A minibinder against the mono-oxygenase ydhR

We start with a minibinder of 77 residues, whose second and third helices lie against the mono-oxygenase ydhR from Aquimarina. Every structure here is a prediction, and every statement about binding is inferred from those predictions without measurement.

The target sequence, possibly a single domain of the protein, is: MQGERTIVHLKFQSTLTELELKKIVENRKEKVREIKGLFSFYCHYNDETKTLGATYIFENIDLARAYIGNFMINGLGPKYGIIPMTLKIDMAQIKKEFQF

The starting design is: SLEEFLEGIRILKETIKISREIIEILEKKGKEEDKGIIAWLKWFIPMLQKRIRDGDFGLQEAKVFLDFAIKFKKLVQ

Co-folded model of the target and the binder:
């Protein structure tokens, strides 16, 4: 395993309806395959807090930062409807991995 | 660490400065299609100010916000 693999947790609430968000998520499948340096992607939704989220494993922190920055550019305006006060981003380098 | 916290504050303040510059650029152009983006940035700035005030940020998160602002400014110029 290479050191410096990066895990990203991204969460936000949206001004979009559930139907609009579903459509965007369904369209993500092919675009996720094109993300440079992405090893794993988990899309999640907390129905209690109405919070969308994604968890990513990237090859390194530079690729992770580049992707999330571009995601923010694409999230401005109506595309994802990100509510800024709710946006949280956490990045950490994976230092140890166990297989069971 | 205290060093990472102070660096995060510096980064967030720079992000705010650049975000204001982006608003000025877009308002000068006056395009109708940019009004939603301008409104979003006017939300974004107070959010960053609150994050600084409350100490509610991570260093890598702050760097993402700065990278966004730098790239977006280049895009709109």
């Amino acid at each position: 395993m290479q050191g410096e693999r990066t895990i990203v947790h991204l969460k936000f609430q949206s001004t979009l309806t559930e139907l609009e968000l579903k459509k965007i998520v369904e369209n993500r499948k092919e675009k996720v395959r094109e993300i440079k340096g992405l090893f794993s992607f988990y899309c999640h939704y907390n129905d209690e807090t109405k919070t969308l989220g994604a968890t990513y494993i990237f090859e390194n922190i530079d690729l992770a930062r580049a992707y999330i920055g571009n995601f923010m550019i694409n999230g401005l305006g109506p595309k994802y409807g990100i509510i800024p006060m709710t946006l949280k981003i956490d990045m950490a380098q994976i230092k140890k991995e166990f297989q069971f | 660490s205290l060093e990472e916290f102070l660096e995060g504050i510096r980064i967030l303040k720079e992000t705010i400065k650049i975000s204001r510059e982006i608003i000025e650029i877009l308002e000068k152009k006056g395009k109708e299609e940019d009004k939603g983006i301008i409104a979003w940035l006017k939300w974004f700035i107070p959010m960053l100010q609150k994050r600084i005030r409350d100490g509610d940020f991570g260093l890598q998160e702050a760097k993402v916000f700065l990278d966004f602002a730098i790239k977006f400014k280049k895009l709109v110029q």

The binder's second helix lays W40, W43 and M47 around the target's P84, and a loop follows, where D56 pairs with the target's K88. The third helix sets V64, F65, F68 and F72 along a hydrophobic surface that includes the target's M72, I73 and I89. The binder's R51 and E61 hydrogen-bond to target backbone, while its Q60, K63 and D67 surround the target's R65.

Substitutions always refer to the binder. Each design is built on the baseline, the best so far, and compared with it.

We begin with E61F+F72M, both in the third helix. E61 rests against the target's I89 and hydrogen-bonds to its backbone, while F72 contacts the target's I73 and L76. The design ranks far lower, and its position on the target is uncertain. Phenylalanine cannot make glutamate's hydrogen bond, though either substitution could be responsible.

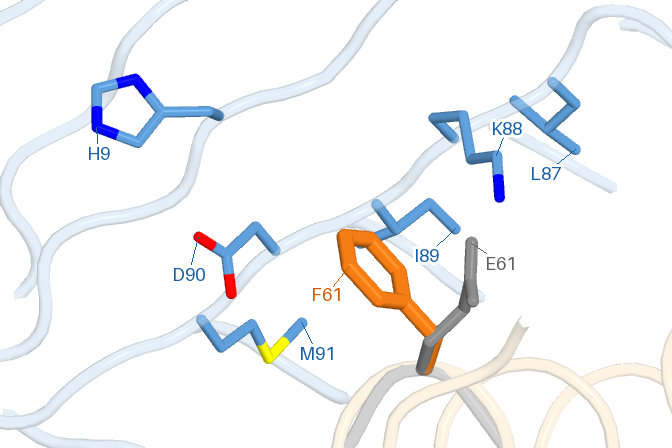
E61F (old side chain gray, new orange) is laid onto the earlier pose near the target's L87, K88 and I89 (blue). These views use one predicted model apiece and draw its polar contacts as dashes; the discussion ignores those that don't recur across predictions.

K50E+E61R reverses two charges, at the lysine lying against the target's M85 and at the glutamate bonded to the target's I89. It scores far below the baseline, with no dependable placement. Arginine would bring positive charge near the target's K88, a plausible cost that we cannot yet separate from K50E.

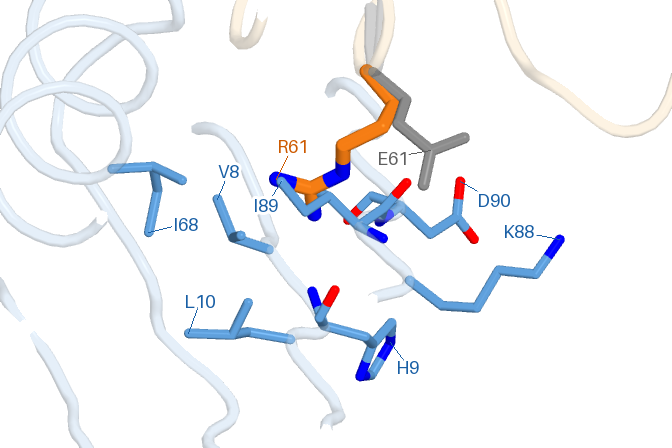
E61R is laid onto the earlier pose, with the target's H9, K88, I89 and D90.

F72P replaces the ring that meets the target's I73 and L76. This ranks worse, and the model cannot place it reliably. Proline offers less hydrophobic surface and disrupts helical hydrogen bonding, and both may matter.

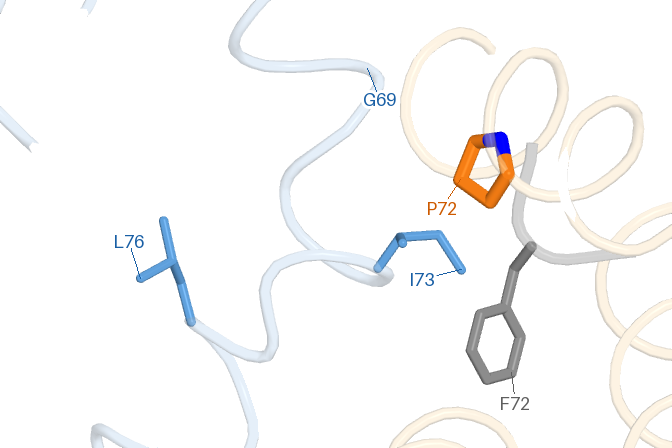
F72P is shown with the target's G69, I73 and L76.

In F44Y+E61A, a second-helix ring touching the target's M72 gains a hydroxyl, and the glutamate at the target's I89 is cut back to a methyl group. The pair ranks lower and has no trustworthy pose. Alanine cannot keep the side-chain hydrogen bond, but tyrosine's share is unknown.

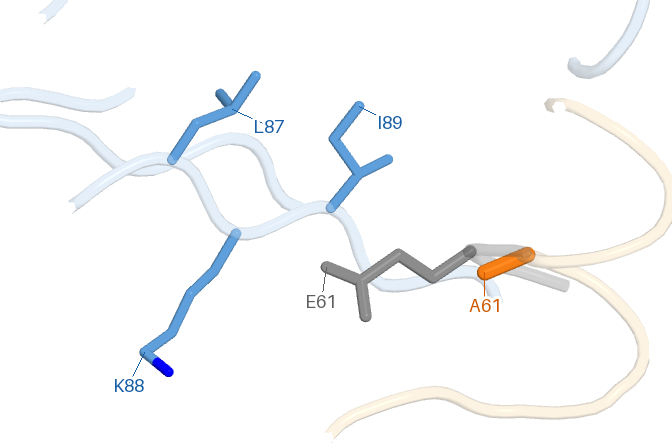
E61A is shown with the target's L87, K88 and I89.

F72W offers the target's I73 and L76 a larger aromatic group than the phenylalanine they touch now. It scores below the baseline, without a clear binding mode. Being aromatic is apparently not enough, and size or shape may count too.

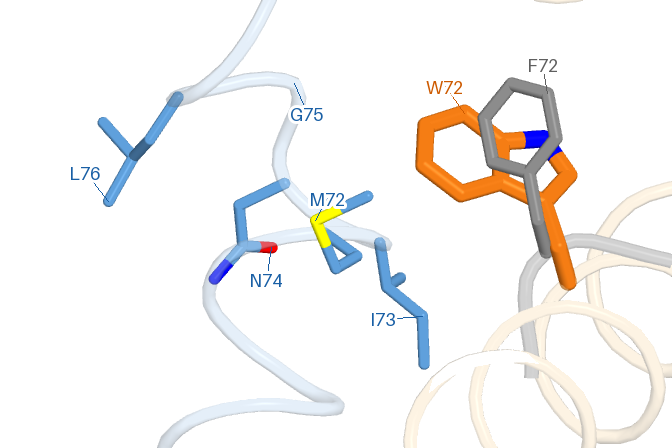
F72W is shown with the target's M72, I73 and L76.

Next is E61M+L75T, which changes the glutamate bonded to the target's I89 and a third-helix leucine that only grazes the target's I73. The design ranks worse, and its pose is unresolved. Methionine has roughly glutamate's length without its carboxylate, which suggests a need for polar chemistry, although threonine could also weaken the helix.

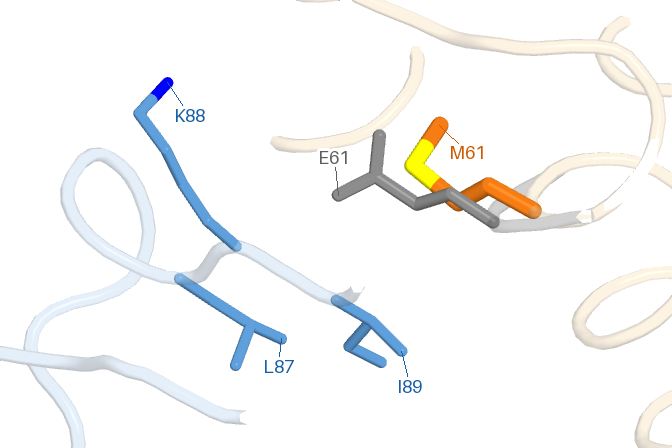
E61M is shown with the target's L87, K88 and I89.

Now E61R comes alone, again replacing the partner of the target's I89 backbone. It ranks lower, with an uncertain placement. Arginine is therefore unfavorable by itself, perhaps because it cannot accept a hydrogen bond as glutamate does. The larger drop with K50E hints that the latter added a cost.

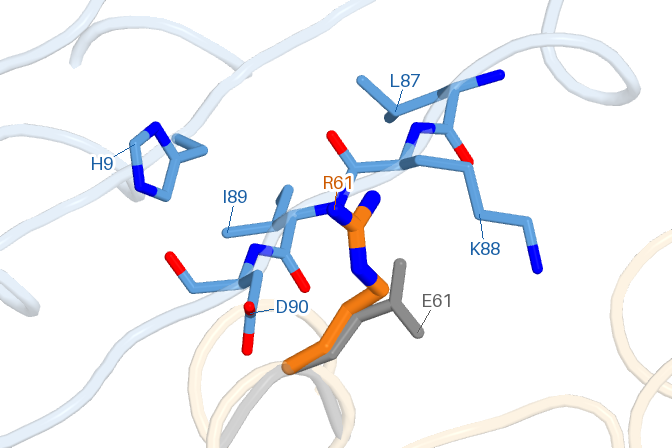
E61R is laid onto the earlier pose beside the target's L87, K88 and I89.

R51T+D56P moves to the second helix and the following loop. R51 hydrogen-bonds to the backbone of the target's L87 and sits near the similarly charged K88, with which the binder's D56 forms a salt bridge. The result scores below the baseline and finds no convincing pose. Any relief from repulsion is probably outweighed by giving up those polar links or stiffening the loop.

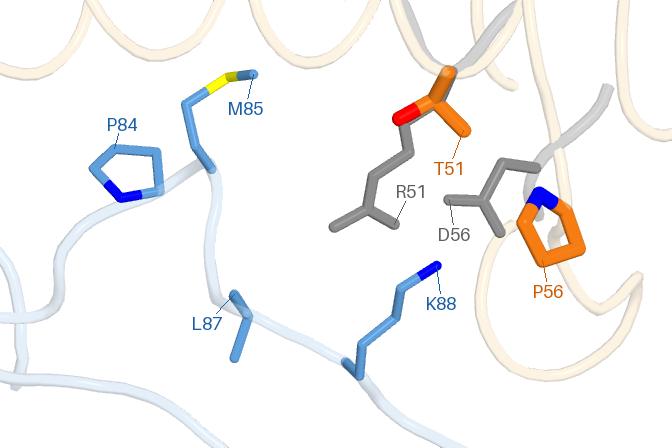
R51T+D56P is laid onto the earlier pose, with the target's M85, L87 and K88.

E61A by itself trims the side chain that reaches the target's I89. It ranks worse, and again the binder cannot be placed with confidence. Alanine suits helices and is unlikely to clash, so the simplest inference is that glutamate's own interactions are missed.

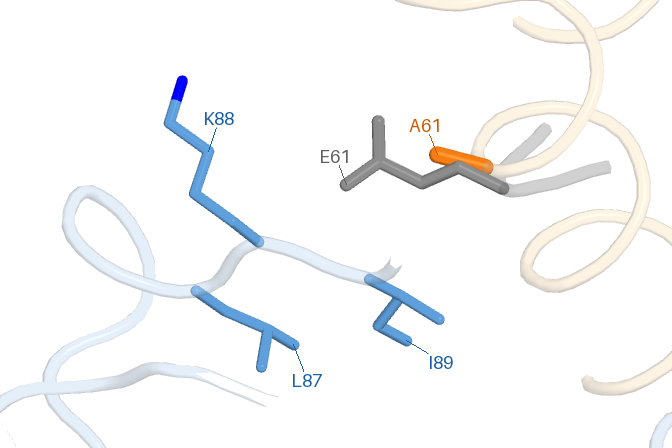
E61A is shown beside the target's L87, K88 and I89.

F65R+D67E changes a third-helix ring nestled against the target's M72, L87 and I89, and lengthens the aspartate that pairs with the target's R65. This design ranks far lower, with no reliable complex. Putting a charge into that hydrophobic patch is the likelier problem, though neither change is isolated.

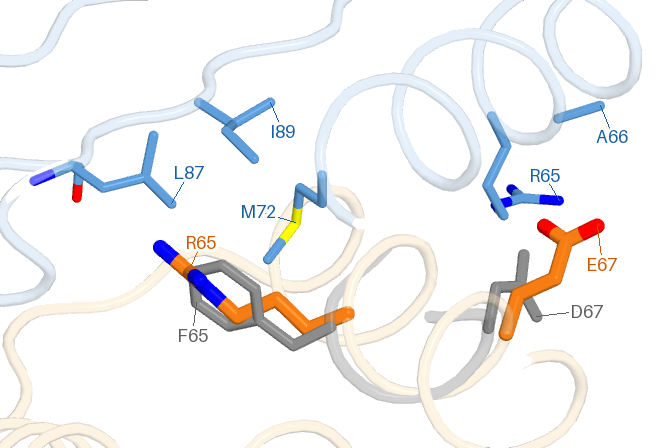
F65R+D67E is laid onto the earlier pose, with the target's R65, M72, L87 and I89.

K63L replaces a third-helix lysine that lies against the target's R65, positive charge beside positive charge. It scores far above the baseline. Leucine still contacts that arginine, so it probably keeps useful nonpolar packing while removing the repulsion. K63L is carried forward into a new baseline.

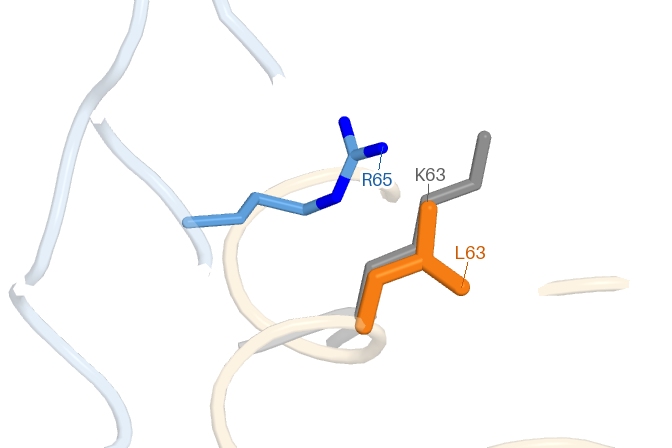
K63L is shown with the target's R65.

On that background, F44Y+E61D adds a hydroxyl to the ring on the target's M72 and shortens the acid bonded to the target's I89. It ranks far worse, and the pose becomes uncertain. Aspartate keeps the charge but may not reach the backbone, and the tyrosine may also contribute.

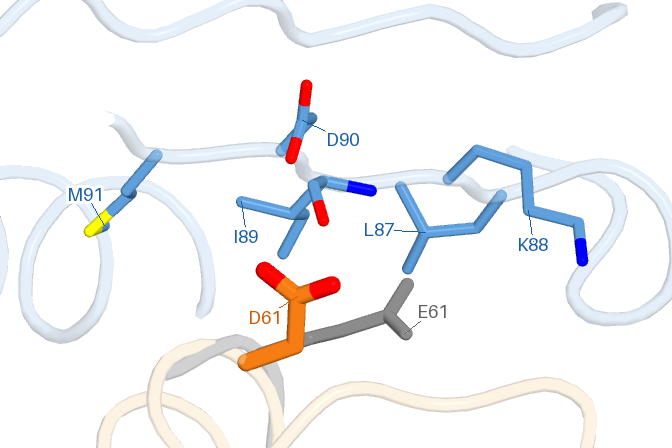
E61D is shown with the target's L87, K88 and I89.

E61S+D67F replaces the same glutamate along with D67, which in this baseline only brushes the target's R65, A66 and G69. The design scores far below the baseline and lacks a dependable pose. Serine may be too short to bond to the target's I89, but we cannot exclude trouble from the added ring.

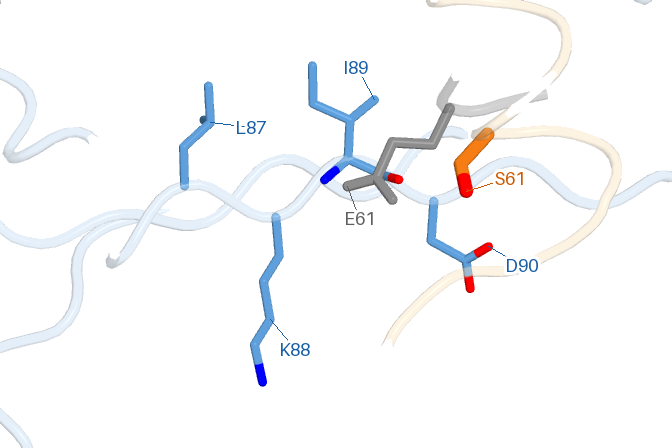
E61S is shown with the target's L87, K88 and I89.

A39K+W43E alters the second helix, where A39 has no lasting target contact and W43 leans on the target's I83 and P84. The pair ranks higher. K39 makes no lasting contact either, E43 keeps only the one with P84, and the binder's I37 now meets the target's L76. The new lysine and glutamate sit a helical turn apart and might stabilize the helix by pairing, though neither can be credited alone. Both join the baseline.

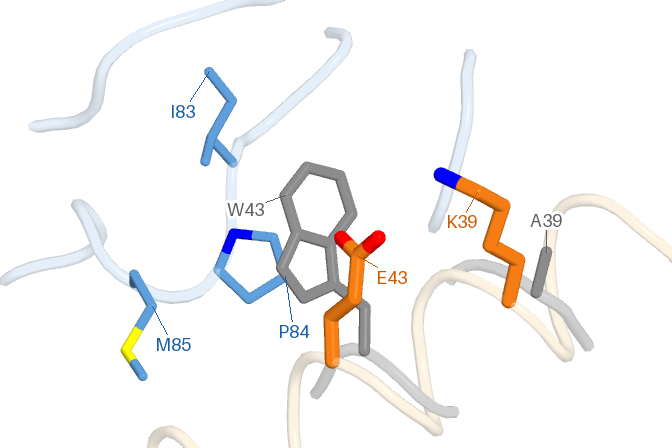
A39K+W43E is shown with the target's I83, P84 and M85.

In R51K+F68L, the arginine touches the target's K88 and bonds to the L87 backbone, while the phenylalanine spans the target's M72, I73 and L76. This ranks far lower. K51 keeps the hydrogen bond and the nearby like charge but stops packing against K88. L68 no longer reaches L76, and the binder's F44 loses the target's M72. Together, these conservative changes seem to loosen the hydrophobic fit.

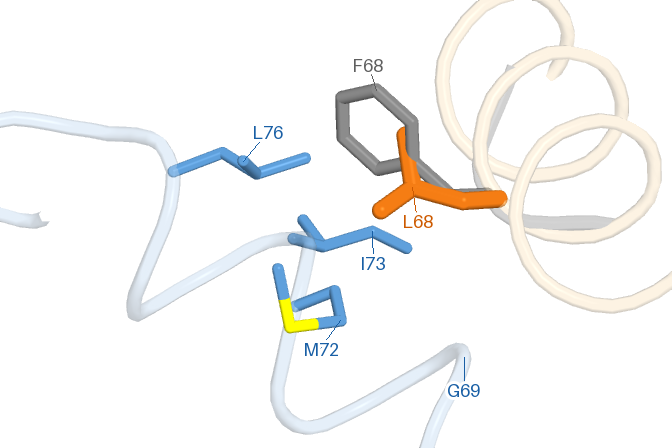
F68L is shown with the target's M72, I73 and L76.

D56T+L63P changes the loop aspartate paired with the target's K88 and the leucine against the target's R65. It ranks worse. A backbone hydrogen bond to K88 replaces the salt bridge, and P63 hardly reaches the arginine. The binder's F44 gains the target's P84, but its Q60, V64 and K71 lose contacts with the target's I61, R65 and N70, respectively. Proline may be distorting the third helix, alongside the loss of the charge pair.

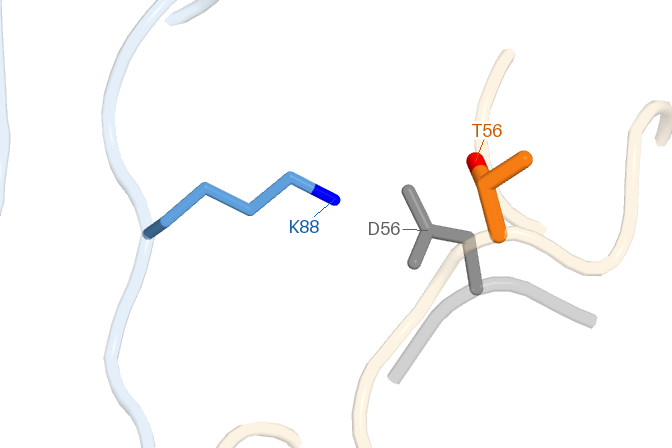
D56T is shown with the target's K88.

F72K puts a charged side chain where phenylalanine touches the target's I73 and L76. The design scores below the baseline. The lysine holds no consistent contact, presumably preferring water to this hydrophobic surface.

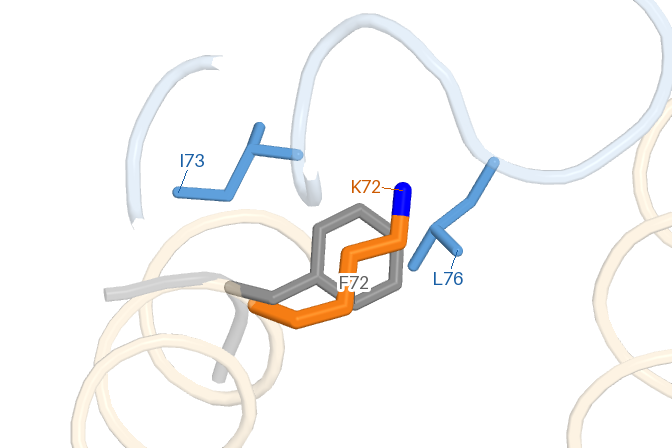
F72K is shown with the target's I73 and L76.

F65H swaps the ring against the target's M72, L87 and I89 for a smaller, more polar one. It ranks lower. Histidine retains M72 but loses L87 and I89, suggesting that this patch needs phenylalanine's size and nonpolar character.

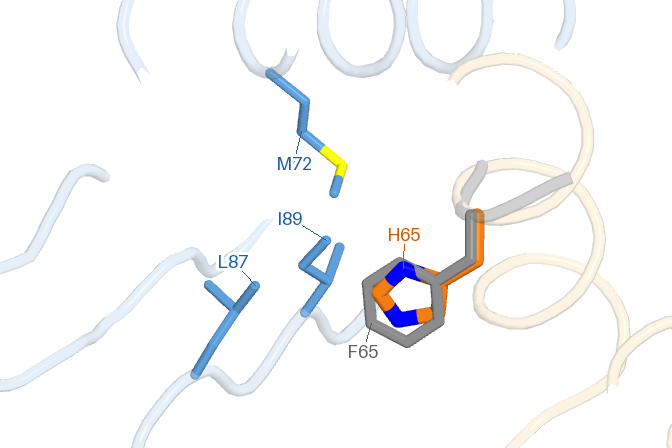
F65H is shown with the target's M72, L87 and I89.

E14N+P46I changes a first-helix glutamate with no persistent target contact and a second-helix proline that just skims the target's M85. The design scores above the baseline. Both positions remain as peripheral as before, and the binder's I37 loses the target's L76, so the contacts do not explain the gain. Removing a proline may steady the helix, but that change is not tested alone. Both substitutions are kept.

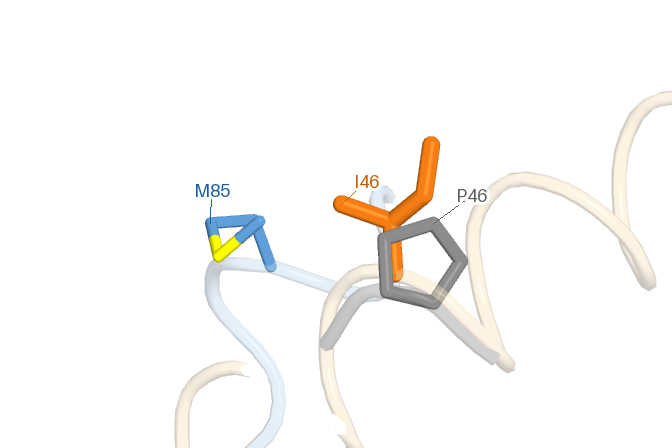
P46I is shown with the target's M85.

That gives us the best design overall, E14N+A39K+W43E+P46I+K63L, which ranks far higher than the start and has a confidently predicted interface.

Its sequence is: SLEEFLEGIRILKNTIKISREIIEILEKKGKEEDKGIIKWLKEFIIMLQKRIRDGDFGLQEALVFLDFAIKFKKLVQ

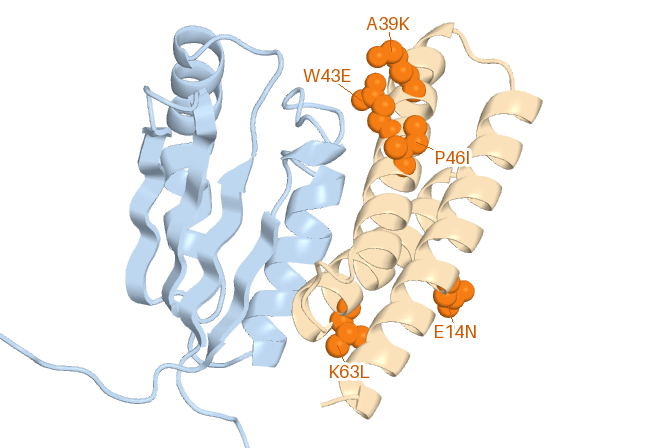
The final complex shows the target in pale blue and the binder in pale orange, with side chains that differ from the start as orange spheres.

So what does this target want? The predictions favor a hydrophobic center, with the binder's V64, F65 and F68 covering the target's I68, M72, I73, L87, I89 and M91. The binder's F44 adds to the contact with M72, while its W40, M47 and K50 cover the target's P84 and M85. Position 65 does best as phenylalanine. So does position 72, where proline, tryptophan and lysine each rank lower, although F72 is not among the final model's steady contacts.

Around that center, the predictions favor glutamate at binder position 61, reaching the backbone of the target's I89, since every design replacing it ranks lower. They also support keeping the binder's R51 at the target's L87 backbone and D56 opposite K88, though these are changed only in pairs. Beside the target's R65, they prefer an uncharged leucine at binder position 63, the clearest single gain.

What the predictions discourage is positive charge at that position, polar groups on the hydrophobic patch, and new prolines in the third helix. There is more freedom along the edge of the second helix, at positions 39, 43 and 46, where side chains that support the helix may matter more than extra contact.